The target is the biotin carboxyl carrier protein of acetyl-CoA carboxylase from Spirochaetales, possibly only one domain of it. This protein carries the biotin cofactor used in the first committed step of fatty acid synthesis. The binder is a 69-residue miniprotein with two helices followed by a short strand. All structures and binding changes described here are computed by a model; none has been measured.

Target sequence: MNENFIIELMKTFDKSSIASFELSQNGATISLKKANAPQTAANSFAAQSQSANNTGSSQIAEQSSASGVQIQPVTDIPAEKKDVGVAIKSPIVGTFYRSPSPDAPPYVDVGKTVKKGQPLCILEAMKMMNTLEAEFDCVVEKVLVSNGDLVEFDQPLFMVRTL

Starting binder sequence: PSYPERREAYAEAFQRDARESGAELRREYPGVSAADRRAFLRMILLIMEYMFEAGLPVPTPPRVRVELQ

The two are predicted to dock like this:
């Protein structure tokens, strides 16, 4: 058994806003629950939660020394080009990969012209690799997801301009 | 079923279960964030990968229940 599965499951659960998750399948049940109420271990672990709420720490995050970096706001002006494109959406749930292997260049980049049938990305689930191909000739205008991101069914992956 | 056939069947089961459970999540929590939807799907994927590696038979449709904060 791979104990890394348990660690990854708990990390994913902890990072989310999901308060409880229960899956029952084949007579087995997995149940995860966060502390719903901050019932300070009044169940007497001897752990005491002080009322020192984290109110004071929030302002410190604003003092990052990343000064000098000018992040352009959202300035990609897609509104005037909203008819530029069609979203190419994921036909399955899985992990998005831009290339067939870590050492390979990505299948496509912004500005690249692709032909019908040309591979765009890999979608992987349950160790099954599915190549997503362009269904028409197009120019890639945006790549909407990052390498390694899990994507949902029908999630937009690329914005393209049809040719 | 052989190992390759069982993996393929698991992959099909995952796609079905992810779509159905994801749709149920959206019905129960219409305002659910994209990040939480993806975390939910990743949890299902991790569990099903574990079940496959443990040699368990292809699962029937799961019962999944969630609560958001």

The site on the target combines a greasy helix (F5, L9, T12, F13), a strand running from A19 to Q25, and a second patch formed by I92, V93, A125 to M128, L150 and E152. The binder's first helix lies over the second patch, with R7, F14 and Q15 among its contacts. Its second helix spans both regions: I47 and M43 meet the target's hydrophobic residues, while R37 pairs with the target's E152. The binder's strand, from R63 to L68, runs beside the target's strand and bonds to it backbone to backbone. Each design below is compared with the incumbent, the best design so far, which at first is the starting binder.

## Design 1: positions 63 and 68

If R to N at position 63 and L to Y at position 68 were made, binding to the target would probably be compromised. Both positions lie on the binder's strand. N63 keeps the backbone pairing with the target's S24, and Y68 still covers I18 while also reaching S17. Elsewhere, the binder's Q15 loses its packing against V93. The contacts at the mutated positions hardly explain the loss; tyrosine's added polarity beside I18 is one possible cost. The incumbent stays.

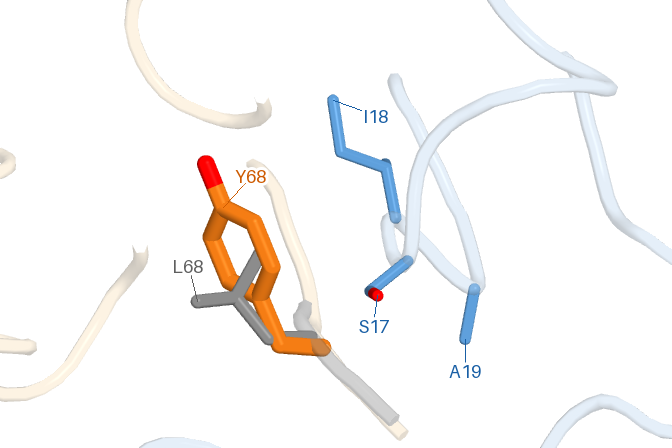
L to Y at position 68 of the binder, with the old side chain in gray, the new one in orange and the target's S17, I18 and A19 in blue. Only one of the repeated predictions is pictured each time, with dashes for its possible hydrogen bonds; a bond that most other predictions lack is treated as absent in the text.

## Design 2: positions 19 and 41

With R to Q at position 19 and L to N at position 41 in place, the target is predicted to be engaged worse than by the incumbent. Q19, on the first helix, still rests against the target's F153. On the second helix, L41 covers V93, L150 and E152, whereas N41 keeps only the first two. A polar amide probably suits V93 and L150 less well than leucine does, although the two mutations are not separated. Neither is carried forward.

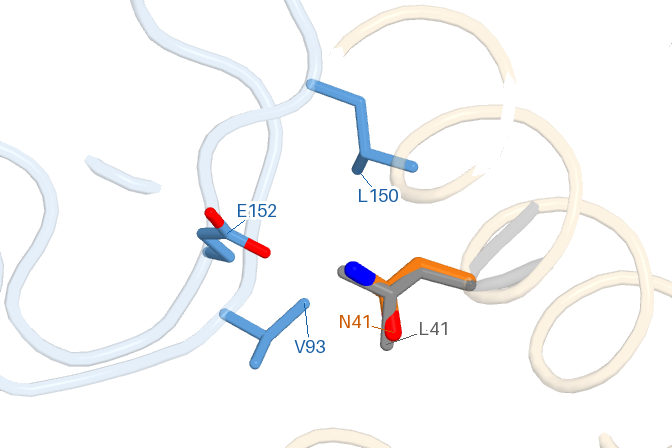
L to N at position 41 of the binder, near the target's V93, L150 and E152.

## Design 3: positions 18, 47, 48 and 65

Scored with A to L at position 18, I to E at position 47, M to I at position 48 and R to Q at position 65, the variant earns a strongly detrimental predicted verdict. In the incumbent, I47 sits among the target's F5, L9, F21, L23 and I30, while A18 touches V93, M48 touches M126, and R65 pairs with E22 through the backbone. The model gives no reliable placement for the variant, so its new contacts cannot be read. Putting a charged glutamate into the greasy surroundings of I47 is a plausible contributor. The incumbent is unchanged.

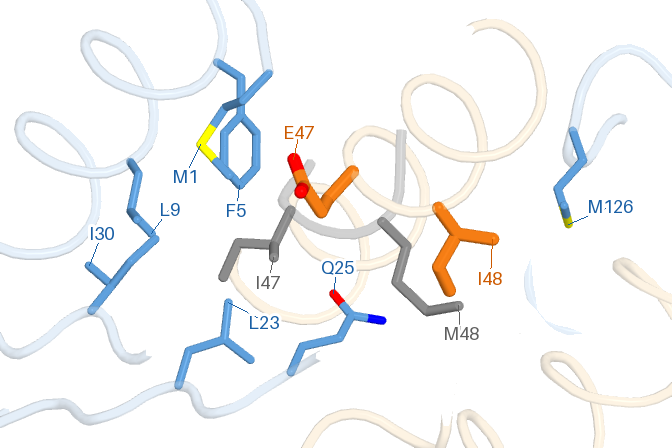
I to E at position 47 and M to I at position 48 of the binder, near the target's M1, F5, L9, L23, Q25, I30 and M126.

## Design 4: positions 7, 18, 48 and 69

For the variant with R to W at position 7, A to I at position 18, M to Q at position 48 and Q to M at position 69, the predicted affinity shows a loss. R7's side chain hydrogen-bonds to the backbone of the target's M126 and lies along K127 and M128. W7 covers M126 and M128 but lacks that bond. The other three positions keep their contacts, and the binder's E53 gains a salt bridge with K127, yet F14 loses V93 and A125. The missing hydrogen bond may matter, but the mutations came together. All four are dropped.

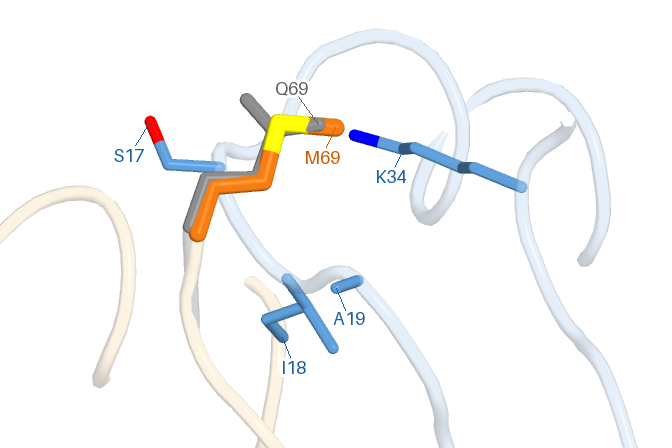
Q to M at position 69 of the binder, near the target's S17, I18, A19 and K34.

## Design 5: positions 15, 37, 38 and 39

Computationally, the binder carrying Q to M at position 15, R to K at position 37, R to Q at position 38 and A to V at position 39 binds far less favorably than the incumbent. Q15 packs against the target's I92 and V93, and its side chain bonds to V93's backbone. R37 forms a salt bridge with E152, R38 lies against L150, and A39 makes only slight contact. No trustworthy pose emerges for the variant. Methionine cannot replace glutamine's polar side-chain bond, which may be part of the problem. The incumbent remains in place.

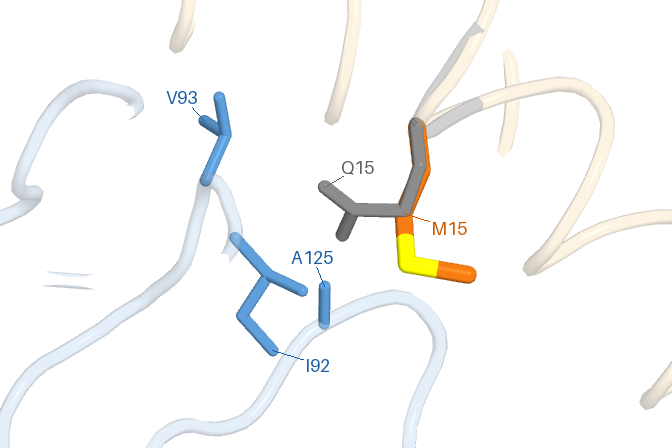
Q to M at position 15 of the binder, with the variant laid onto the earlier pose, near the target's I92, V93 and A125.

## Design 6: positions 7, 19, 36 and 65

Where R to D at position 7, R to L at position 19, D to H at position 36 and R to K at position 65 are made, the binder's predicted affinity slips. D7 only grazes M128, so R7's bond to the target's M126 is gone. H36 loses D36's side-chain bond to the backbone of S17, and K65 loses the strand pairing with E22. L19 still meets F153. The whole pose shifts, so these losses may be consequences as well as causes. None of the mutations is kept.

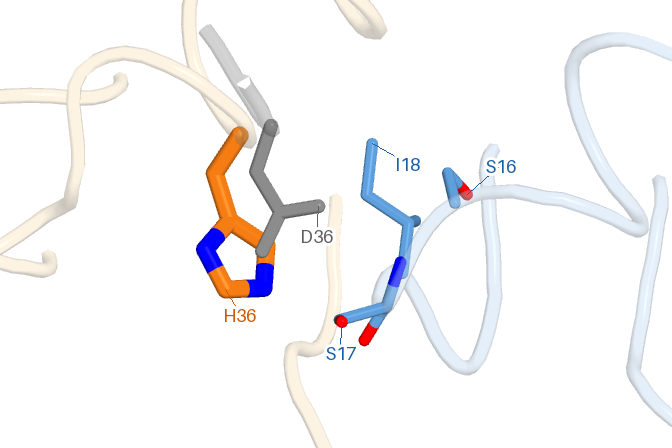
D to H at position 36 of the binder, near the target's S16, S17 and I18.

## Design 7: position 67

If E to Y at position 67 were made, binding to the target would probably be improved. This strand residue pairs with the backbone of the target's A19 and S20, and the pairing survives. E67 also makes hydrogen bonds to S20, including one from its side chain; Y67 gives these up and packs against A19 instead. The negative charge may have been of little use at this edge of the site. Y67 enters the incumbent.

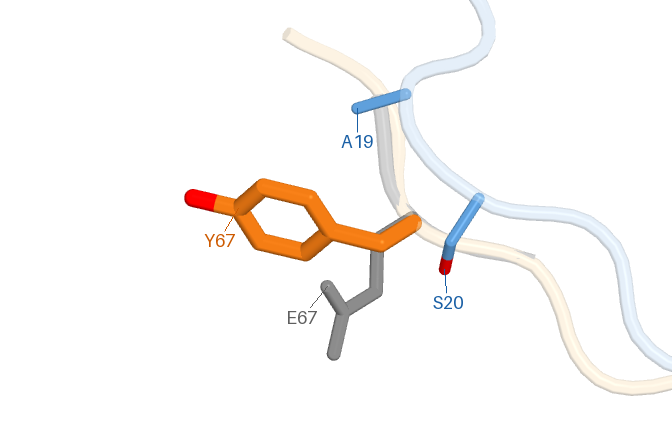
E to Y at position 67 of the binder, near the target's A19 and S20.

## Design 8: positions 42 and 46

With R to L at position 42 and L to F at position 46 in place, the target is predicted to be engaged better than by the incumbent. Both residues are on the second helix. R42 touches only T12, while L42 touches T12 and L150. F46 covers the same F5, E8 and L9 as leucine did. Around it, the binder's E49 and E53 gain contact with F5, while I47 and Y50 lose it. An uncharged, greasy side chain plausibly suits L150, but the pair is untested separately here. Both mutations join Y67 in the incumbent.

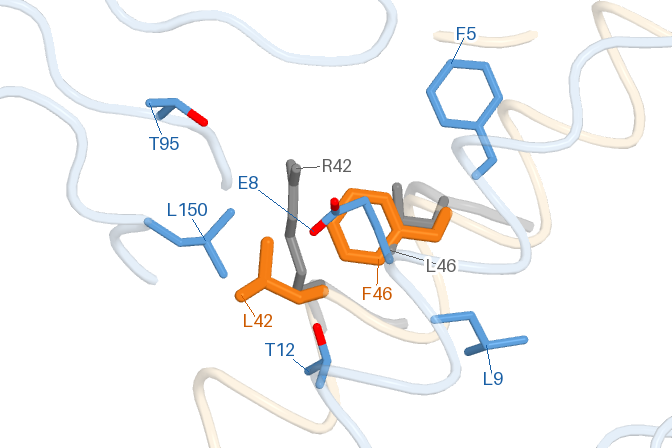
L to F at position 46 and R to L at position 42 of the binder, near the target's F5, E8, L9, T12, T95 and L150.

## Design 9: positions 66 and 67

Scored with V to A at position 66 and Y to R at position 67, the variant draws a detrimental predicted verdict. V66 packs against the target's F21, and the smaller A66 makes only passing contact there. R67 keeps the backbone pairing with A19 and S20. The binder's I47 and Y50 pick up L23 and F5, without rescuing the prediction. Alanine's reduced greasy surface is a reasonable suspect, though the arginine changes at the same time. The incumbent keeps V66 and Y67.

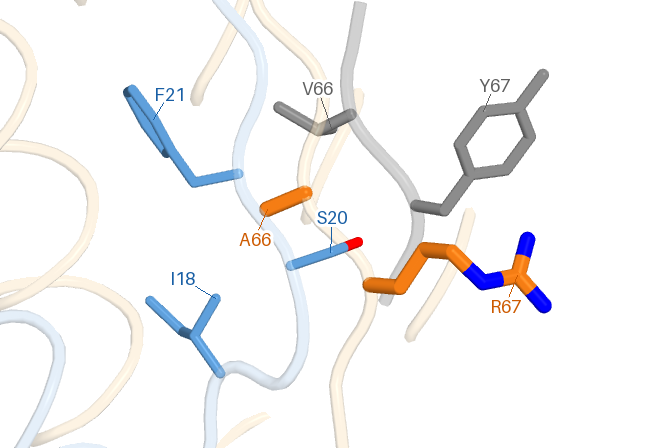
Y to R at position 67 and V to A at position 66 of the binder, near the target's I18, S20 and F21.

## Design 10: positions 15, 43, 47 and 50

For the variant with Q to N at position 15, M to L at position 43, I to V at position 47 and Y to F at position 50, the predicted affinity shows a large loss. N15 retains the bond to V93's backbone but no longer packs on V93. L43 keeps all its neighbors, V47 exchanges F21 for L23, and F50 nearly loses I6. These changes look modest beside the size of the drop; smaller side chains at positions 15 and 47 may fill the site less well. All four mutations are discarded.

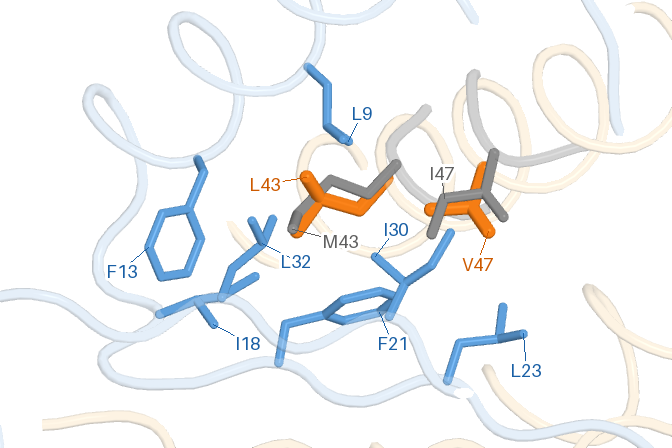
M to L at position 43 and I to V at position 47 of the binder, near the target's L9, F13, I18, F21, L23, I30 and L32.

## Design 11: position 67

Computationally, the binder carrying only Y to R at position 67 binds comparably to the incumbent. The backbone pairing with the target's A19 and S20 is intact, and the binder's Q69 gains contact with S17. Because this mutation alone costs about nothing, the loss in design 9 points to V66 to A. Arginine and tyrosine both lack glutamate's negative charge, which fits the idea that this charge was dispensable. Y67 stays in the incumbent.

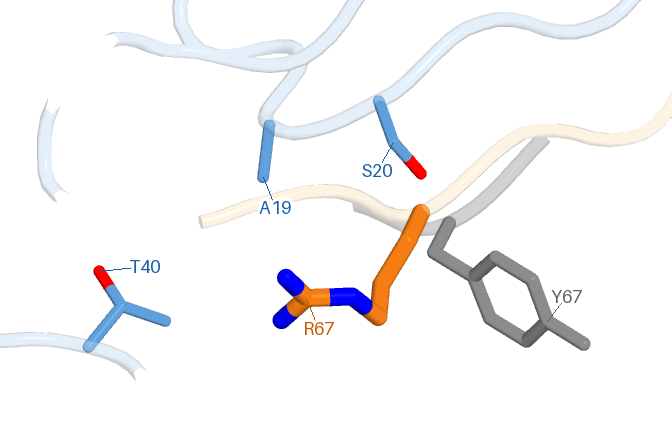
Y to R at position 67 of the binder, near the target's A19, S20 and T40.

## Design 12: positions 4 and 67

Where P to L at position 4 and Y to R at position 67 are made, the binder's predicted affinity is preserved. P4, near the start of the first helix, has no steady contact, while L4 packs against the target's M128. R67 again keeps its backbone pairing. The added greasy contact brings no clear predicted benefit in this combination. The incumbent keeps P4 and Y67.

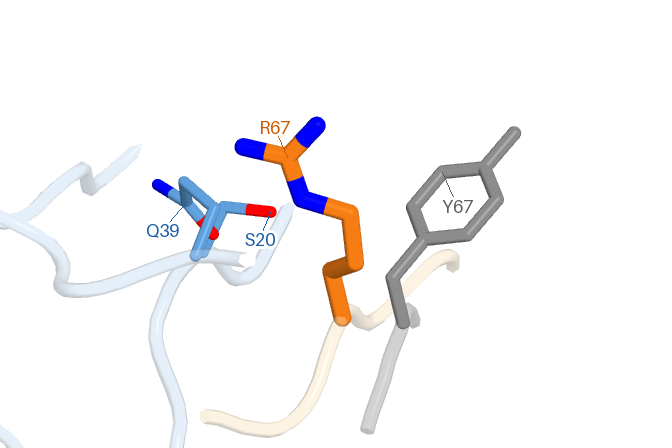
Y to R at position 67 of the binder, near the target's S20 and Q39.

## Design 13: positions 52 and 60

If F to Y at position 52 and T to I at position 60 were made, binding to the target would probably be compromised. Y52 settles more firmly against M126 than F52 does. In the loop before the strand, T60 bonds to Q25 through its backbone and to N26 through its side chain; I60 retains only a backbone bond, now to N26. Isoleucine has no polar side chain to offer N26, which may explain part of the loss. Neither mutation is carried forward.

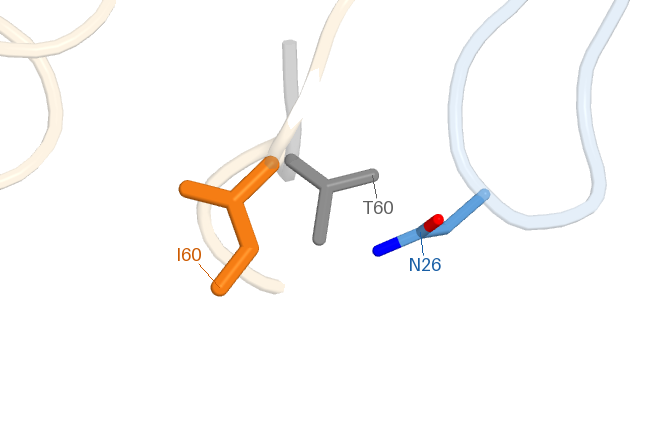
T to I at position 60 of the binder, near the target's N26.

## Design 14: positions 4, 17, 61 and 62

With P to L at position 4, D to L at position 17, P to G at position 61 and P to A at position 62 in place, the target is predicted to be engaged better than by the incumbent. L4 packs on M128, while L17 merely brushes L23. In the loop, G61 and A62 both form backbone bonds to Q25, replacing the one from T60 and P62's packing on L23 and Q25. Proline restricts backbone hydrogen bonding, so its removal may help, but the four mutations are not separated. All four enter the incumbent.

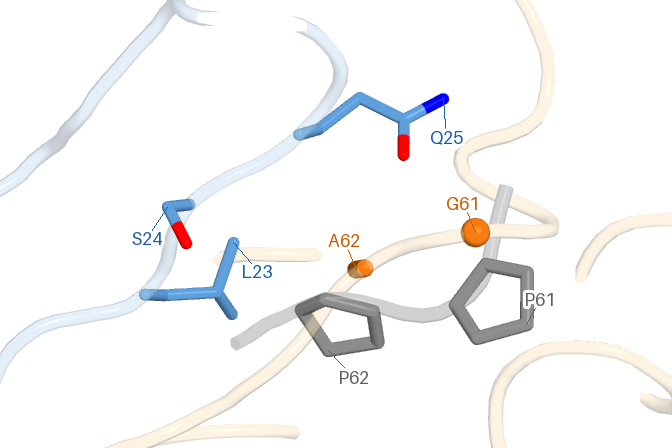
P to A at position 62 and P to G at position 61 of the binder, near the target's L23, S24 and Q25.

## Design 15: positions 14, 15, 38 and 67

Scored with F to M at position 14, Q to E at position 15, R to Y at position 38 and Y to N at position 67, the variant receives a strongly detrimental predicted verdict. M14 keeps M126 but loses V93 and A125. E15 keeps I92 but loses both its packing on V93 and the bond to V93's backbone. Y38 still meets L150, and N67 gains bonds to S20 while giving up A19. The weakened hold around V93 is the likeliest reason, without singling out one mutation. The incumbent stands.

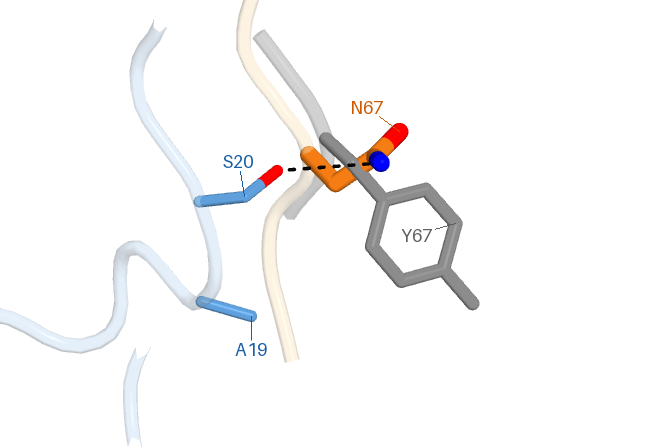
Y to N at position 67 of the binder, near the target's A19 and S20.

## Design 16: position 67

For the variant with Y to R at position 67, now on the updated incumbent, the predicted affinity is at parity. R67 keeps the backbone pairing but loses Y67's packing on A19, and the binder's D36 loses a side-chain bond to S17. Neither loss registers in the prediction, suggesting that the backbone pairing matters more here than the particular side chain. Y67 is retained.

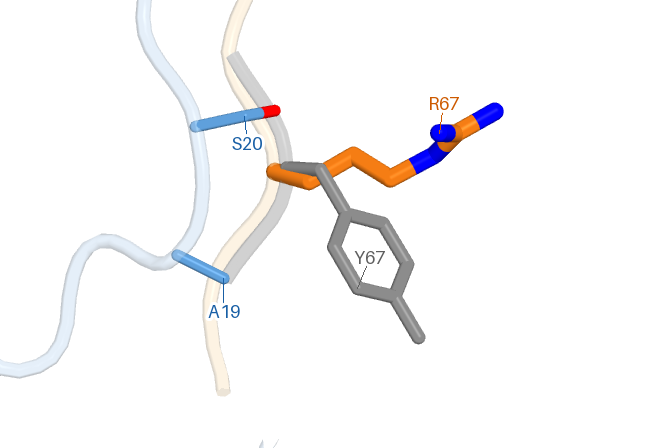
Y to R at position 67 of the binder, near the target's A19 and S20.

## Design 17: positions 15, 46, 48 and 49

Computationally, the binder carrying Q to L at position 15, F to W at position 46, M to V at position 48 and E to M at position 49 binds far less favorably than the incumbent. L15 keeps I92 but loses V93 entirely. W46 adds F5 to E8 and L9, V48 still meets M126, and M49 touches K127 without E49's salt bridge. The binder's F14 also loses A125 and M126. Swapping polar Q15 and charged E49 for greasy residues forfeits both polar links, a plausible shared cause. The mutations are rejected.

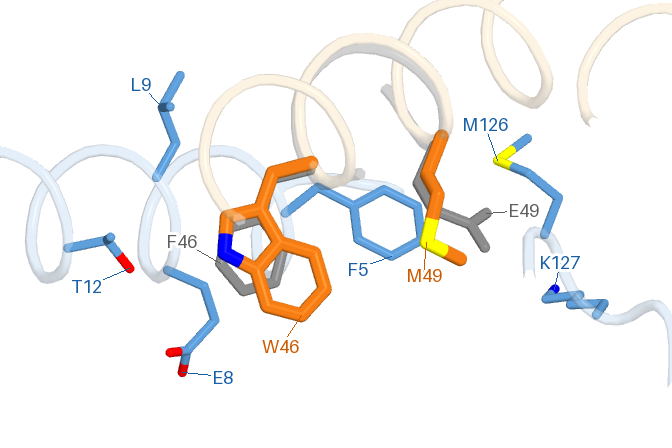
F to W at position 46 and E to M at position 49 of the binder, near the target's F5, E8, L9, T12, M126 and K127.

## Design 18: position 46

Where F to L at position 46 is made, the binder's predicted affinity is preserved. L46 meets F5 as well as E8 and L9, and Y50 also gains F5, while the binder's L41 and L42 lose L150. These exchanges may roughly cancel. Either greasy side chain seems to serve at this position, and F46 stays.

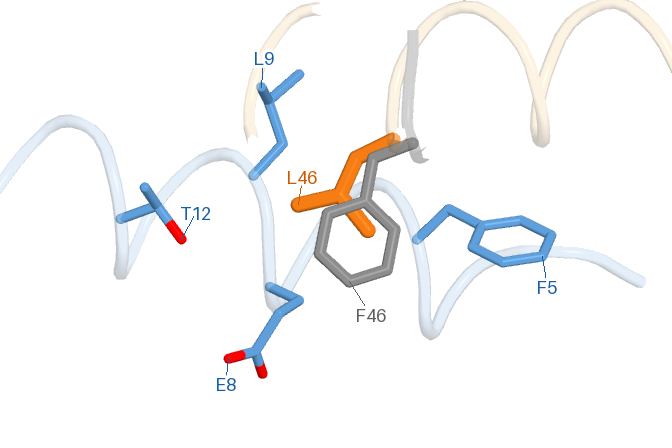
F to L at position 46 of the binder, near the target's F5, E8, L9 and T12.

## The best design

The best design is the one reached at design 14. It carries L4, L17, L42, F46, G61, A62 and Y67, and is predicted to bind far better than the starting binder.

Final binder sequence: PSYLERREAYAEAFQRLARESGAELRREYPGVSAADRRAFLLMILFIMEYMFEAGLPVPTGARVRVYLQ

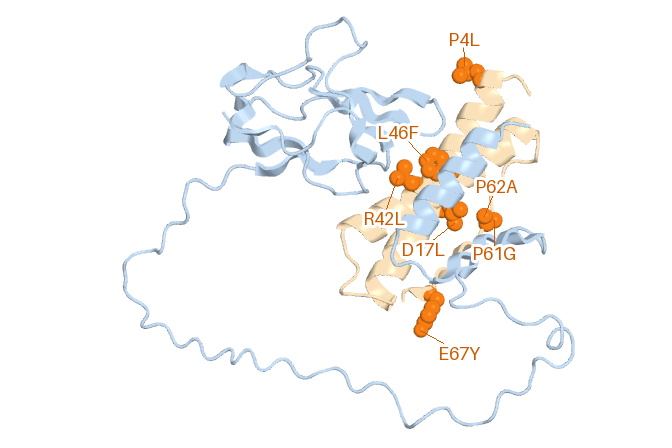
The whole final complex, with the target in pale blue, the binder in pale orange and the side chains that differ from the start as orange spheres.

## What this target wants from a binder

The predictions favor a binder that holds both patches at once. On the first helix, position 15 asks for glutamine, which can pack on V93 and bond to its backbone: methionine, asparagine, glutamate and leucine all appear in designs with large predicted losses, though always alongside other mutations. Arginine at position 7 is favored for its bond to M126, with similar doubt.

On the second helix, greasy residues suit positions 41, 42, 46 and 47. Leucine or phenylalanine serves about equally at 46, and a charge at 47 is best avoided. On the strand, valine at 66 is favored over alanine for its contact with F21. Position 67 tolerates tyrosine or arginine as long as the backbone pairing holds, and glutamate there is predicted to be weaker. In the loop, glycine and alanine at 61 and 62 accompany a predicted gain, but their share of it remains unresolved.